Researcher: The target is the HTH-type transcriptional regulator MtrR: MDKKQQIIRAATELFATQGYEKTSVAAICEHAKASKGAVFHHFKNKDELLRAVFIRIAQNIDDVGDIVSPINEGLPAKERLVNLLEHIFLSMADVEEKLYYLFDYQVLTQPSMRVILQDLIDERYQLMMSSFESILCDIPAADSKVDSQMLIAEISGIALYYLFAKDDYPLEAIKDRFIKKYLLLLGL

The starting binder is a nanobody: QVQLQESGGGLVQAGGSLRLSCAASGSTDDIRIMGWYRQAPGKQRELVAVIRRRVPMYADSVKGRFTISRDNAKNTVYLQMDSLRPEDTAVYYCNARELGGKKEEYWGQGTQVTVSS

Predicted complex (target, then binder):
């Protein structure tokens, strides 16, 4: 992993666990085992580093699409939706995915982060919408836009509760009920 | 540029096991997804398994029998193939994909897996 990626990783961990204002560039340097010179070579300031962190996290949307797309090629919309949802839920248990959800919680609760990130937040939301709309548009009973908004909101809420839940949170059962609920709603 | 090197193919009896390996070298920093495809004679190439970080995804035909794993420090992906069947006979190709706007895709040369009945 190159130095730039190490700095982004360190910043991701600190921004997610401490928030933007409590995280200094010096702390990021120490955590990344990088000099201030190396950090400032890549990033002019903490705002630019925060934006780079968000861009890296937002690439997760493309990654999910890329892993699911080969399996979904040629499948009916029902199976394409189920495969996407199962991968999203399986990903919630991944340590790095949990870090990304924790980062999003900081963004949700801290206006200073939103001011810096708003254009990127909007862009990521449209990517999330497109991921679901591309499947739902092939389902006659679907309201592609509204159902995509509902899916995004519910998935985000489940991920947030799972992130802070005790060890017995029934994520697998919740996934099964969630998928069944949407298949019923969509007449599938 | 990224180069992919497969190994571990061979001849095995039905019910047996093989482990394929694929090492990525070169400019590997942006490789986010790795996986395995296979192509039997006269058939189109089909997905077997892919993995992002530690989160795998499998084709239905191999689910429960094959396990994909990844060593990110070595940029190496593995495919453990258990309970092999004659219909698993194919050339297995390693695949790697980059993140970002380019979304470059790389392929290995392939390794033959032959499962005798």
């Amino acid at each position: 992993m190159d130095k730039k990626q190490q700095i982004i990783r360190a910043a991701t961990e600190l921004f997610a666990t401490q928030g933007y204002e409590k995280t200094s560039v010096a702390a990021i340097c120490e955590h990344a085992k990088a000099s201030k010179g190396a950090v400032f070579h890549h990033f002019k300031n903490k705002d630019e580093l925060l934006r780079a962190v968000f861009i890296r996290i937002a690439q997760n949307i493309d990654d999910v699409g890329d892993i699911v797309s080969p399996i979904n090629e040629g499948l009916p919309a029902k199976e394409r939706l189920v495969n996407l949802l199962e991968h999203i839920f399986l990903s919630m248990a991944d340590v790095e995915e949990k870090l990304y959800y924790l980062f999003d919680y900081q963004v949700l609760t801290q206006p200073s982060m939103r001011v810096i990130l708003q254009d990127l937040i909007d862009e990521r939301y449209q990517l999330m919408m497109s991921s679901f709309e591309s499947i739902l548009c092939d389902i006659p009973a679907a309201d592609s836009k509204v159902d995509s908004q509902m899916l995004i909101a519910e998935i985000s809420g489940i991920a947030l509760y799972y992130l802070f839940a005790k060890d017995d949170y029934p994520l697998e059962a919740i996934k099964d009920r969630f998928i069944k609920k949407y298949l019923l709603l969509l007449g599938l | 540029q990224v180069q992919l090197q497969e190994s571990g193919g061979g001849l095995v009896q039905a019910g047996g096991s093989l482990r394929l390996s694929c090492a990525a070298s070169g400019s590997t920093d942006d490789i986010r997804i790795m996986g395995w495809y296979r192509q039997a004679p006269g058939k189109q190439r089909e997905l077997v398994a892919v993995i992002r970080r530690r989160v795998p995804m499998y084709a239905d035909s191999v689910k429960g029998r094959f396990t994909i794993s990844r060593d990110n420090a070595k940029n190496t992906v593995y495919l453990q193939m258990d309970s092999l069947r004659p219909e698993d006979t194919a050339v297995y190709y390693c695949n790697a994909r980059e993140l970002g706007g380019k979304k470059e895709e790389y392929w290995g040369q392939g390794t033959q897996v032959t499962v005798s009945s």

How does it sit on the target?

Modeller: The structures and binding effects here are all computed predictions, not measurements. Numbering is sequential along each chain, with no antibody scheme. Binder I33, L47, V50 and M57 cover a helical, hydrophobic patch around target I67, P70 and I71, while binder V55 and P56 rest against target L90. Binder R32, R52 and R53 form salt bridges with target D63, E97 and E96, respectively.

Researcher: Binder R53 also hydrogen-bonds to target Y100, V55 contacts target H87, L90, S91 and D94, and L99 in CDR3 meets target D63. Does combining R53L, V55T and L99I improve binding, or is it a liability?

Modeller: It's a large predicted liability, with no reliable pose. Losing the salt bridge may contribute, but the swaps can't be separated.

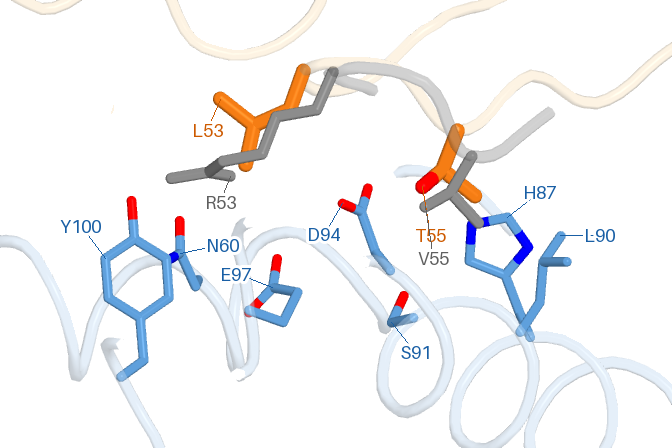
V55T and R53L near target L90, D94 and Y100, with old side chains gray, new ones orange and target residues blue. Dashes in these pictures mark polar contacts in a single prediction; some don't hold up in repeat predictions, and the text doesn't count them.

Researcher: R97 in CDR3 lies against target D66 and hydrogen-bonds to its backbone. With R97F, would binding get stronger?

Modeller: No, predicted binding stays about the same, so the swap isn't kept. F97 has no stable contact, but binder D30 gains a hydrogen bond to target Q5 and binder R53 meets target D94, possibly compensating.

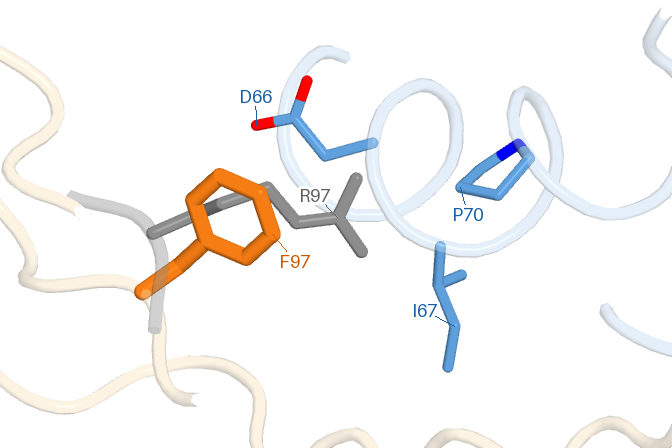
R97F beside target D66, I67 and P70.

Researcher: Classify R53Y, P56A and R97S together. The old residues touch target E96 and Y100, L90, and D66, respectively.

Modeller: Predicted binding is sharply decreased, and the binder's placement becomes uncertain. Removing two positive charges beside an acidic surface is a plausible cause.

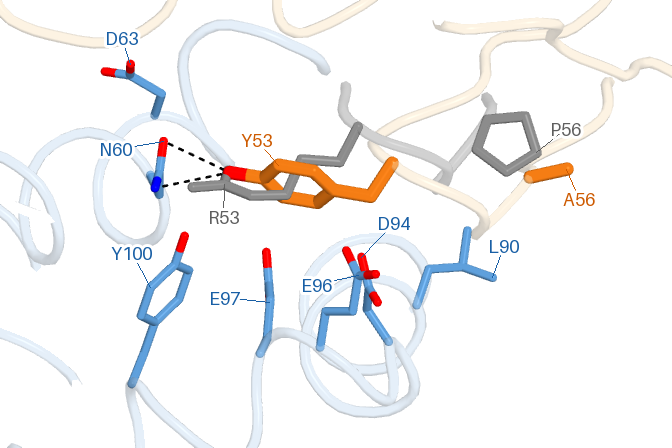
R53Y and P56A near target L90, E96 and Y100.

Researcher: D29 in CDR1 sits near target D2, a like charge. In CDR2, R52 engages target N60, D63 and E97, and V55 lies by target L90. How should D29N, R52Y and V55Y together rank against the running best?

Modeller: Far below it in predicted binding, without a dependable pose. Tyrosine can't reproduce the salt bridge of R52 and may crowd position 55, though neither effect is isolated.

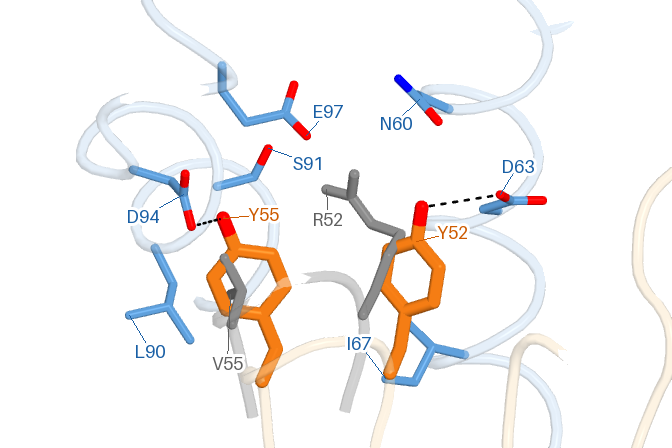
V55Y and R52Y near target N60, L90 and E97.

Researcher: Is the interaction likely to be reinforced by D29E, lengthening the side chain near target D2?

Modeller: No, it's predicted to be left as is. Glutamate keeps a negative charge near D2, so any repulsion probably persists.

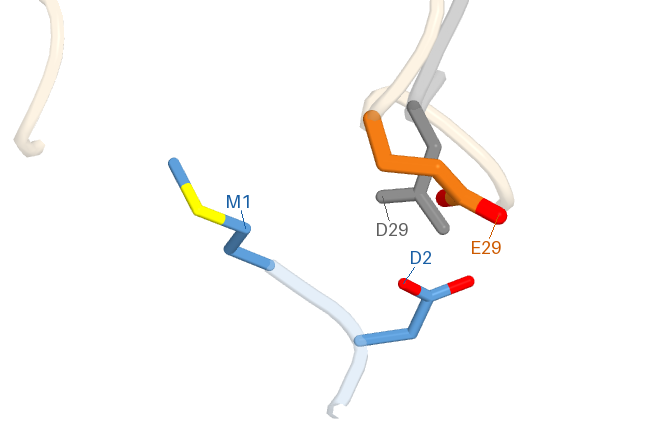
D29E beside target M1 and D2.

Researcher: I33 in CDR1 rests on target D66 and I67. Would I33P be expected to raise or lower binding?

Modeller: The prediction lowers it greatly, and no trustworthy pose emerges. Proline may both sacrifice the hydrophobic contact and distort the backbone.

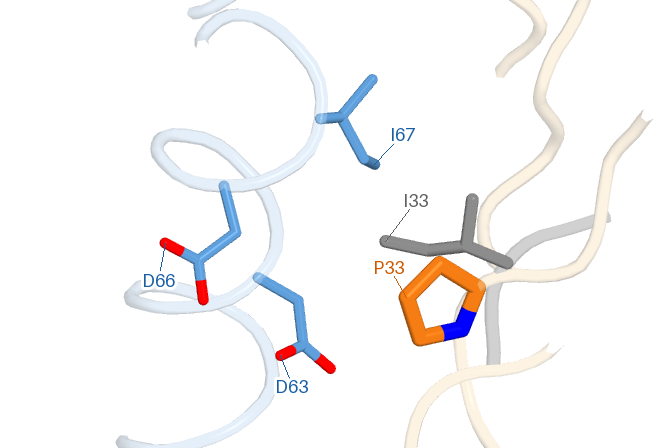
I33P beside target D63, D66 and I67.

Researcher: K103 in CDR3 only grazes target D66. Is K103A an improvement or a liability?

Modeller: A severe predicted liability, leaving the binder without a clear placement. So faint a contact doesn't explain that, although lysine's attraction to the acidic surface might matter.

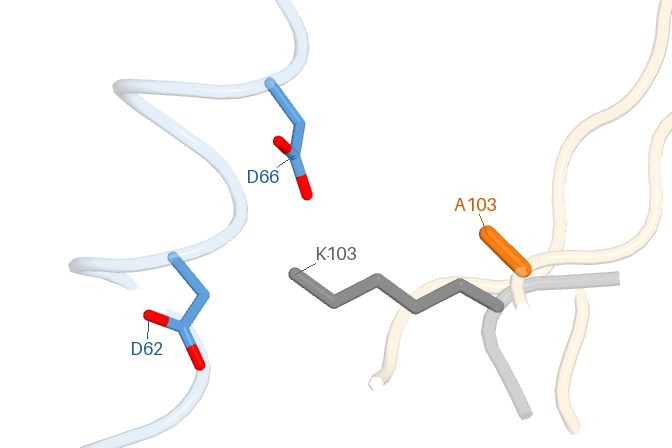
K103A near target D62 and D66.

Researcher: D30 in CDR1 has no consistent target contact. If the binder carried D30Y, would binding strengthen?

Modeller: No, it's predicted to weaken instead. The pose is uncertain, and the contacts offer no explanation.

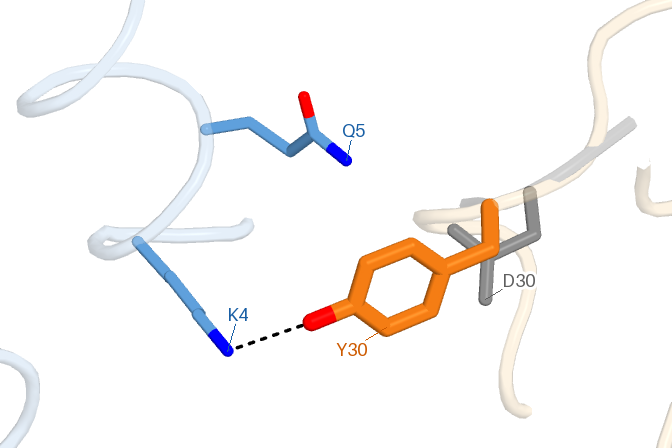
D30Y near target K4 and Q5.

Researcher: Classify L99T, which replaces the CDR3 leucine lying against target D63.

Modeller: Predicted binding is greatly increased, and this variant becomes the running best. T99 hydrogen-bonds to D63 and nestles against both it and target D66, while binder R32 adds packing against D63. A small hydroxyl-bearing side chain probably suits these carboxylates better than leucine, which offers them no hydrogen bond.

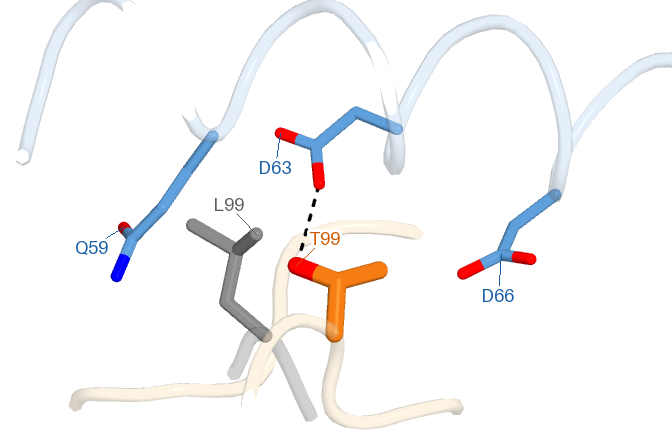
L99T beside target Q59, D63 and D66.

Researcher: With T99 bonded to target D63, binder R53 now reaches target N60, E96, E97 and Y100, and D29 remains near target D2. Where does a variant with D29N, R53Y and T99N rank?

Modeller: Far below the running best, as modelled. N29 merely brushes target Q5, N99 skims target Q59 and D63, and Y53 holds no lasting contact. The lost polar bonds at 53 and 99 could both contribute.

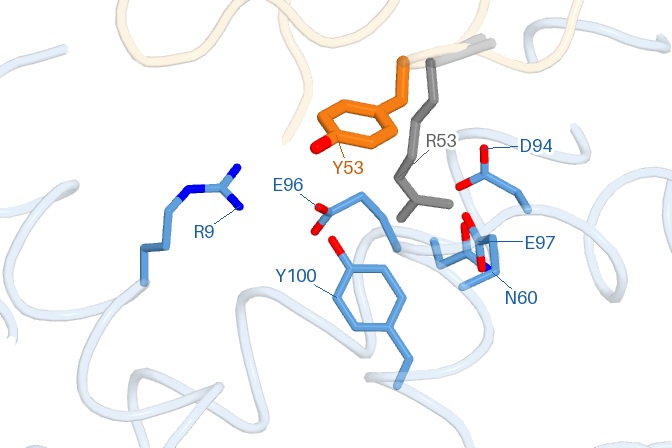
R53Y near target N60, E96, E97 and Y100.

Researcher: Binder R97 now touches target P70 and still bonds to the D66 backbone. Is R97D likely to reinforce the interaction?

Modeller: No, it's predicted to undermine it badly. D97 finds no stable partner, and binder T99 loses its packing against target D66. Since phenylalanine is tolerated here in the starting design, repulsion from D66 seems likelier than a strict need for arginine.

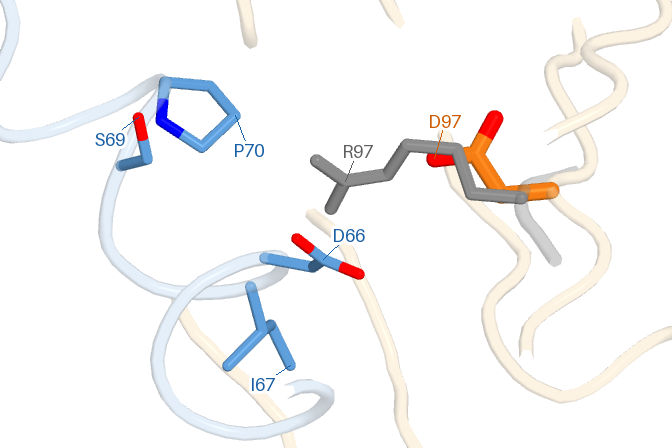
R97D near target D66 and P70.

Researcher: Binder R53 pairs with target E96 and E97, M57 contacts target I67, V68, I71 and H87, and K103 now forms a salt bridge with target D66. Would R53K, M57I and K103T together raise or lower binding?

Modeller: They're expected to lower it steeply, with no convincing pose. Threonine forfeits a salt bridge, lysine offers fewer hydrogen bonds, and branched isoleucine may fit less well than flexible methionine. Any could be responsible.

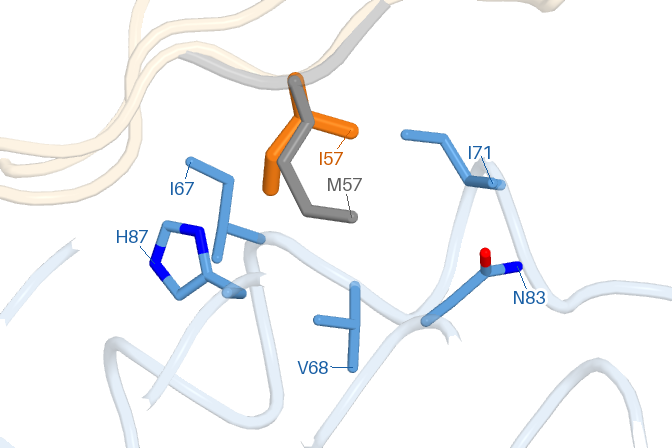
M57I, laid onto the earlier design's pose, among target I67, V68, I71 and H87.

Researcher: Binder I33 touches target D63, D66 and I67, R53 holds the two glutamates, and T99 bonds to target D63. Do I33R, R53K and T99R improve binding, or are they a liability?

Modeller: Together they're a major predicted liability, and the pose is unresolved. Extra positive charge apparently isn't enough, perhaps because long arginines don't fit at 33 and 99.

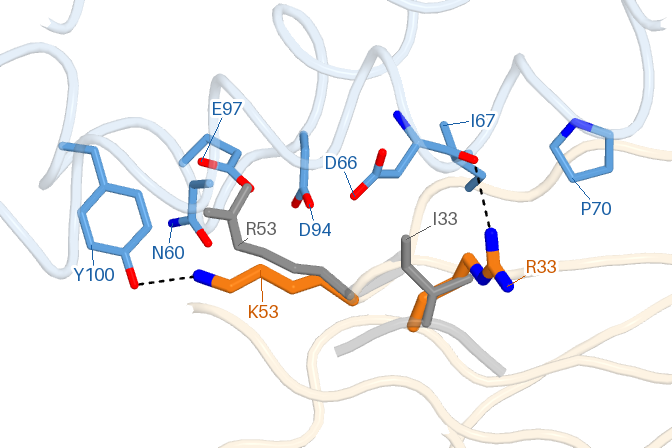
R53K and I33R near target N60, D66, I67 and E97.

Researcher: Would binding get stronger with R53W alone, replacing the arginine that engages target N60, E96, E97 and Y100?

Modeller: No, modelled binding weakens. W53 makes no persistent contact, and binder T99 stops packing against target D66. An aromatic ring apparently can't substitute for arginine's charge and hydrogen bonds.

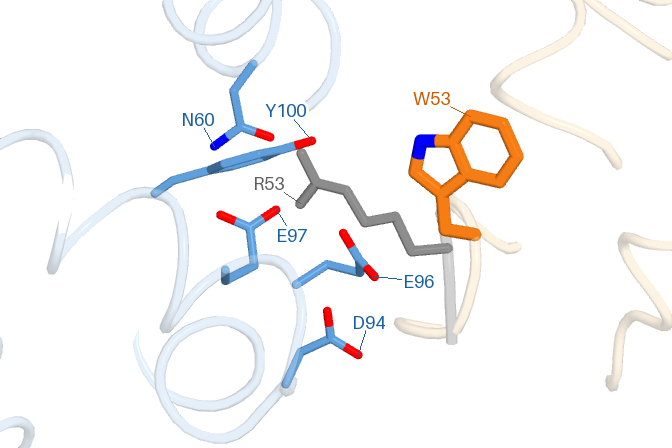
R53W near target N60, E96, E97 and Y100.

Researcher: Classify D29Y, which removes the like charge near target D2.

Modeller: Predicted binding is essentially unchanged, so D29 stays. Y29 lies against target M1 and Q5 and hydrogen-bonds to Q5, but contacts at this end of the target seem to add little.

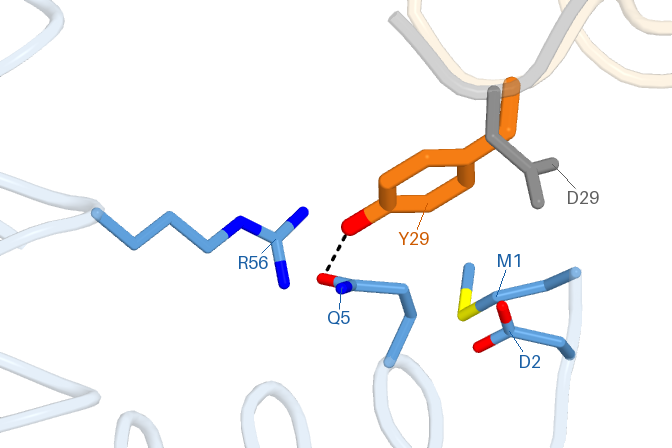
D29Y beside target M1, D2 and Q5.

Researcher: In CDR2, V50 rests on target I67 and I51 just brushes it, while R97 in CDR3 meets target D66 and P70. How should V50F, I51K and R97N together rank?

Modeller: Far below the running best in the predictions, with no settled pose. Phenylalanine may be too bulky, or lysine may disturb the nanobody's own packing, and asparagine's share is unknown.

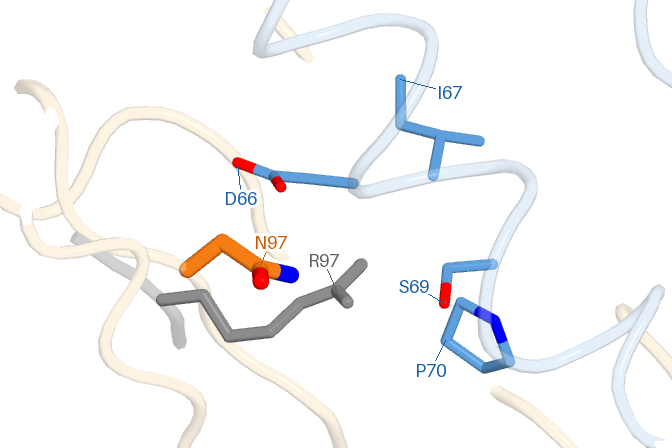
R97N near target D66, I67 and P70.

Researcher: Is the interaction likely to be reinforced by V50L, R54K and R97F? V50 contacts target I67, R54 in CDR2 grazes target D94, and R97 meets target D66 and P70.

Modeller: Yes, it's predicted to be reinforced, and this becomes the running best. L50 reaches target P70 as well as I67, F97 lies against D66, and K54 still only grazes D94. Binder P56 regains target L90, while R53 loses its packing against target Y100. Leucine's wider hydrophobic coverage may help, but no swap can be credited alone.

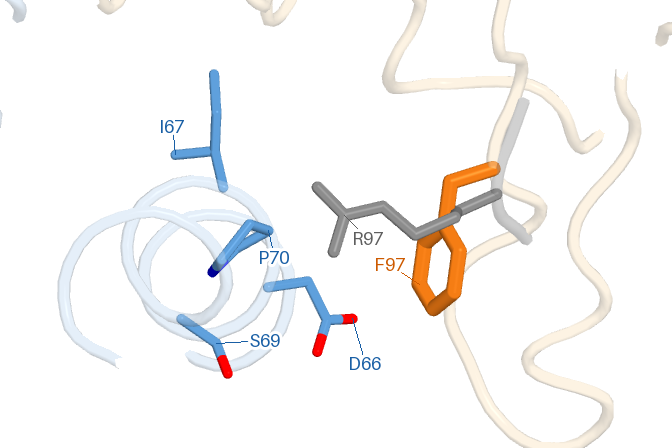
R97F beside target D66, I67 and P70.

Researcher: Which design is best overall?

Modeller: The one carrying V50L, R54K, R97F and L99T, with a confidently modelled interface and predicted binding far better than at the start: QVQLQESGGGLVQAGGSLRLSCAASGSTDDIRIMGWYRQAPGKQRELVALIRRKVPMYADSVKGRFTISRDNAKNTVYLQMDSLRPEDTAVYYCNAFETGGKKEEYWGQGTQVTVSS

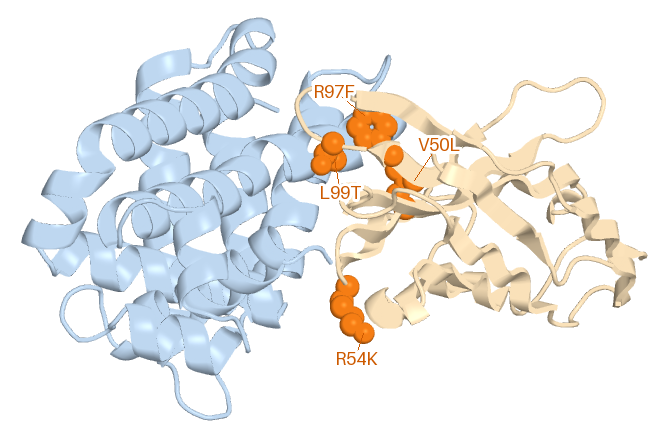
The final complex, with the target pale blue, the binder pale orange and side chains that differ from the start as orange spheres.

Researcher: What does this target want from a binder?

Modeller: The predictions favor aliphatic side chains over the target's I67, P70 and I71 patch, supplied by binder I33, L47, L50 and M57, with V55 and P56 against target L90. Around these, they favor well-placed positive charges: binder R32 by target D63, R52 and R53 by target E97, and K103 by target D66. Several of these roles rest on contacts alone. The clearest single gain is threonine at 99, a small hydrogen-bond donor facing target D63.

Binder position 29 is tolerant, and 97 accepts arginine or phenylalanine. The predictions disfavor aspartate at 97, proline at 33, tyrosine at 30, alanine at 103 and every variant that replaces R53.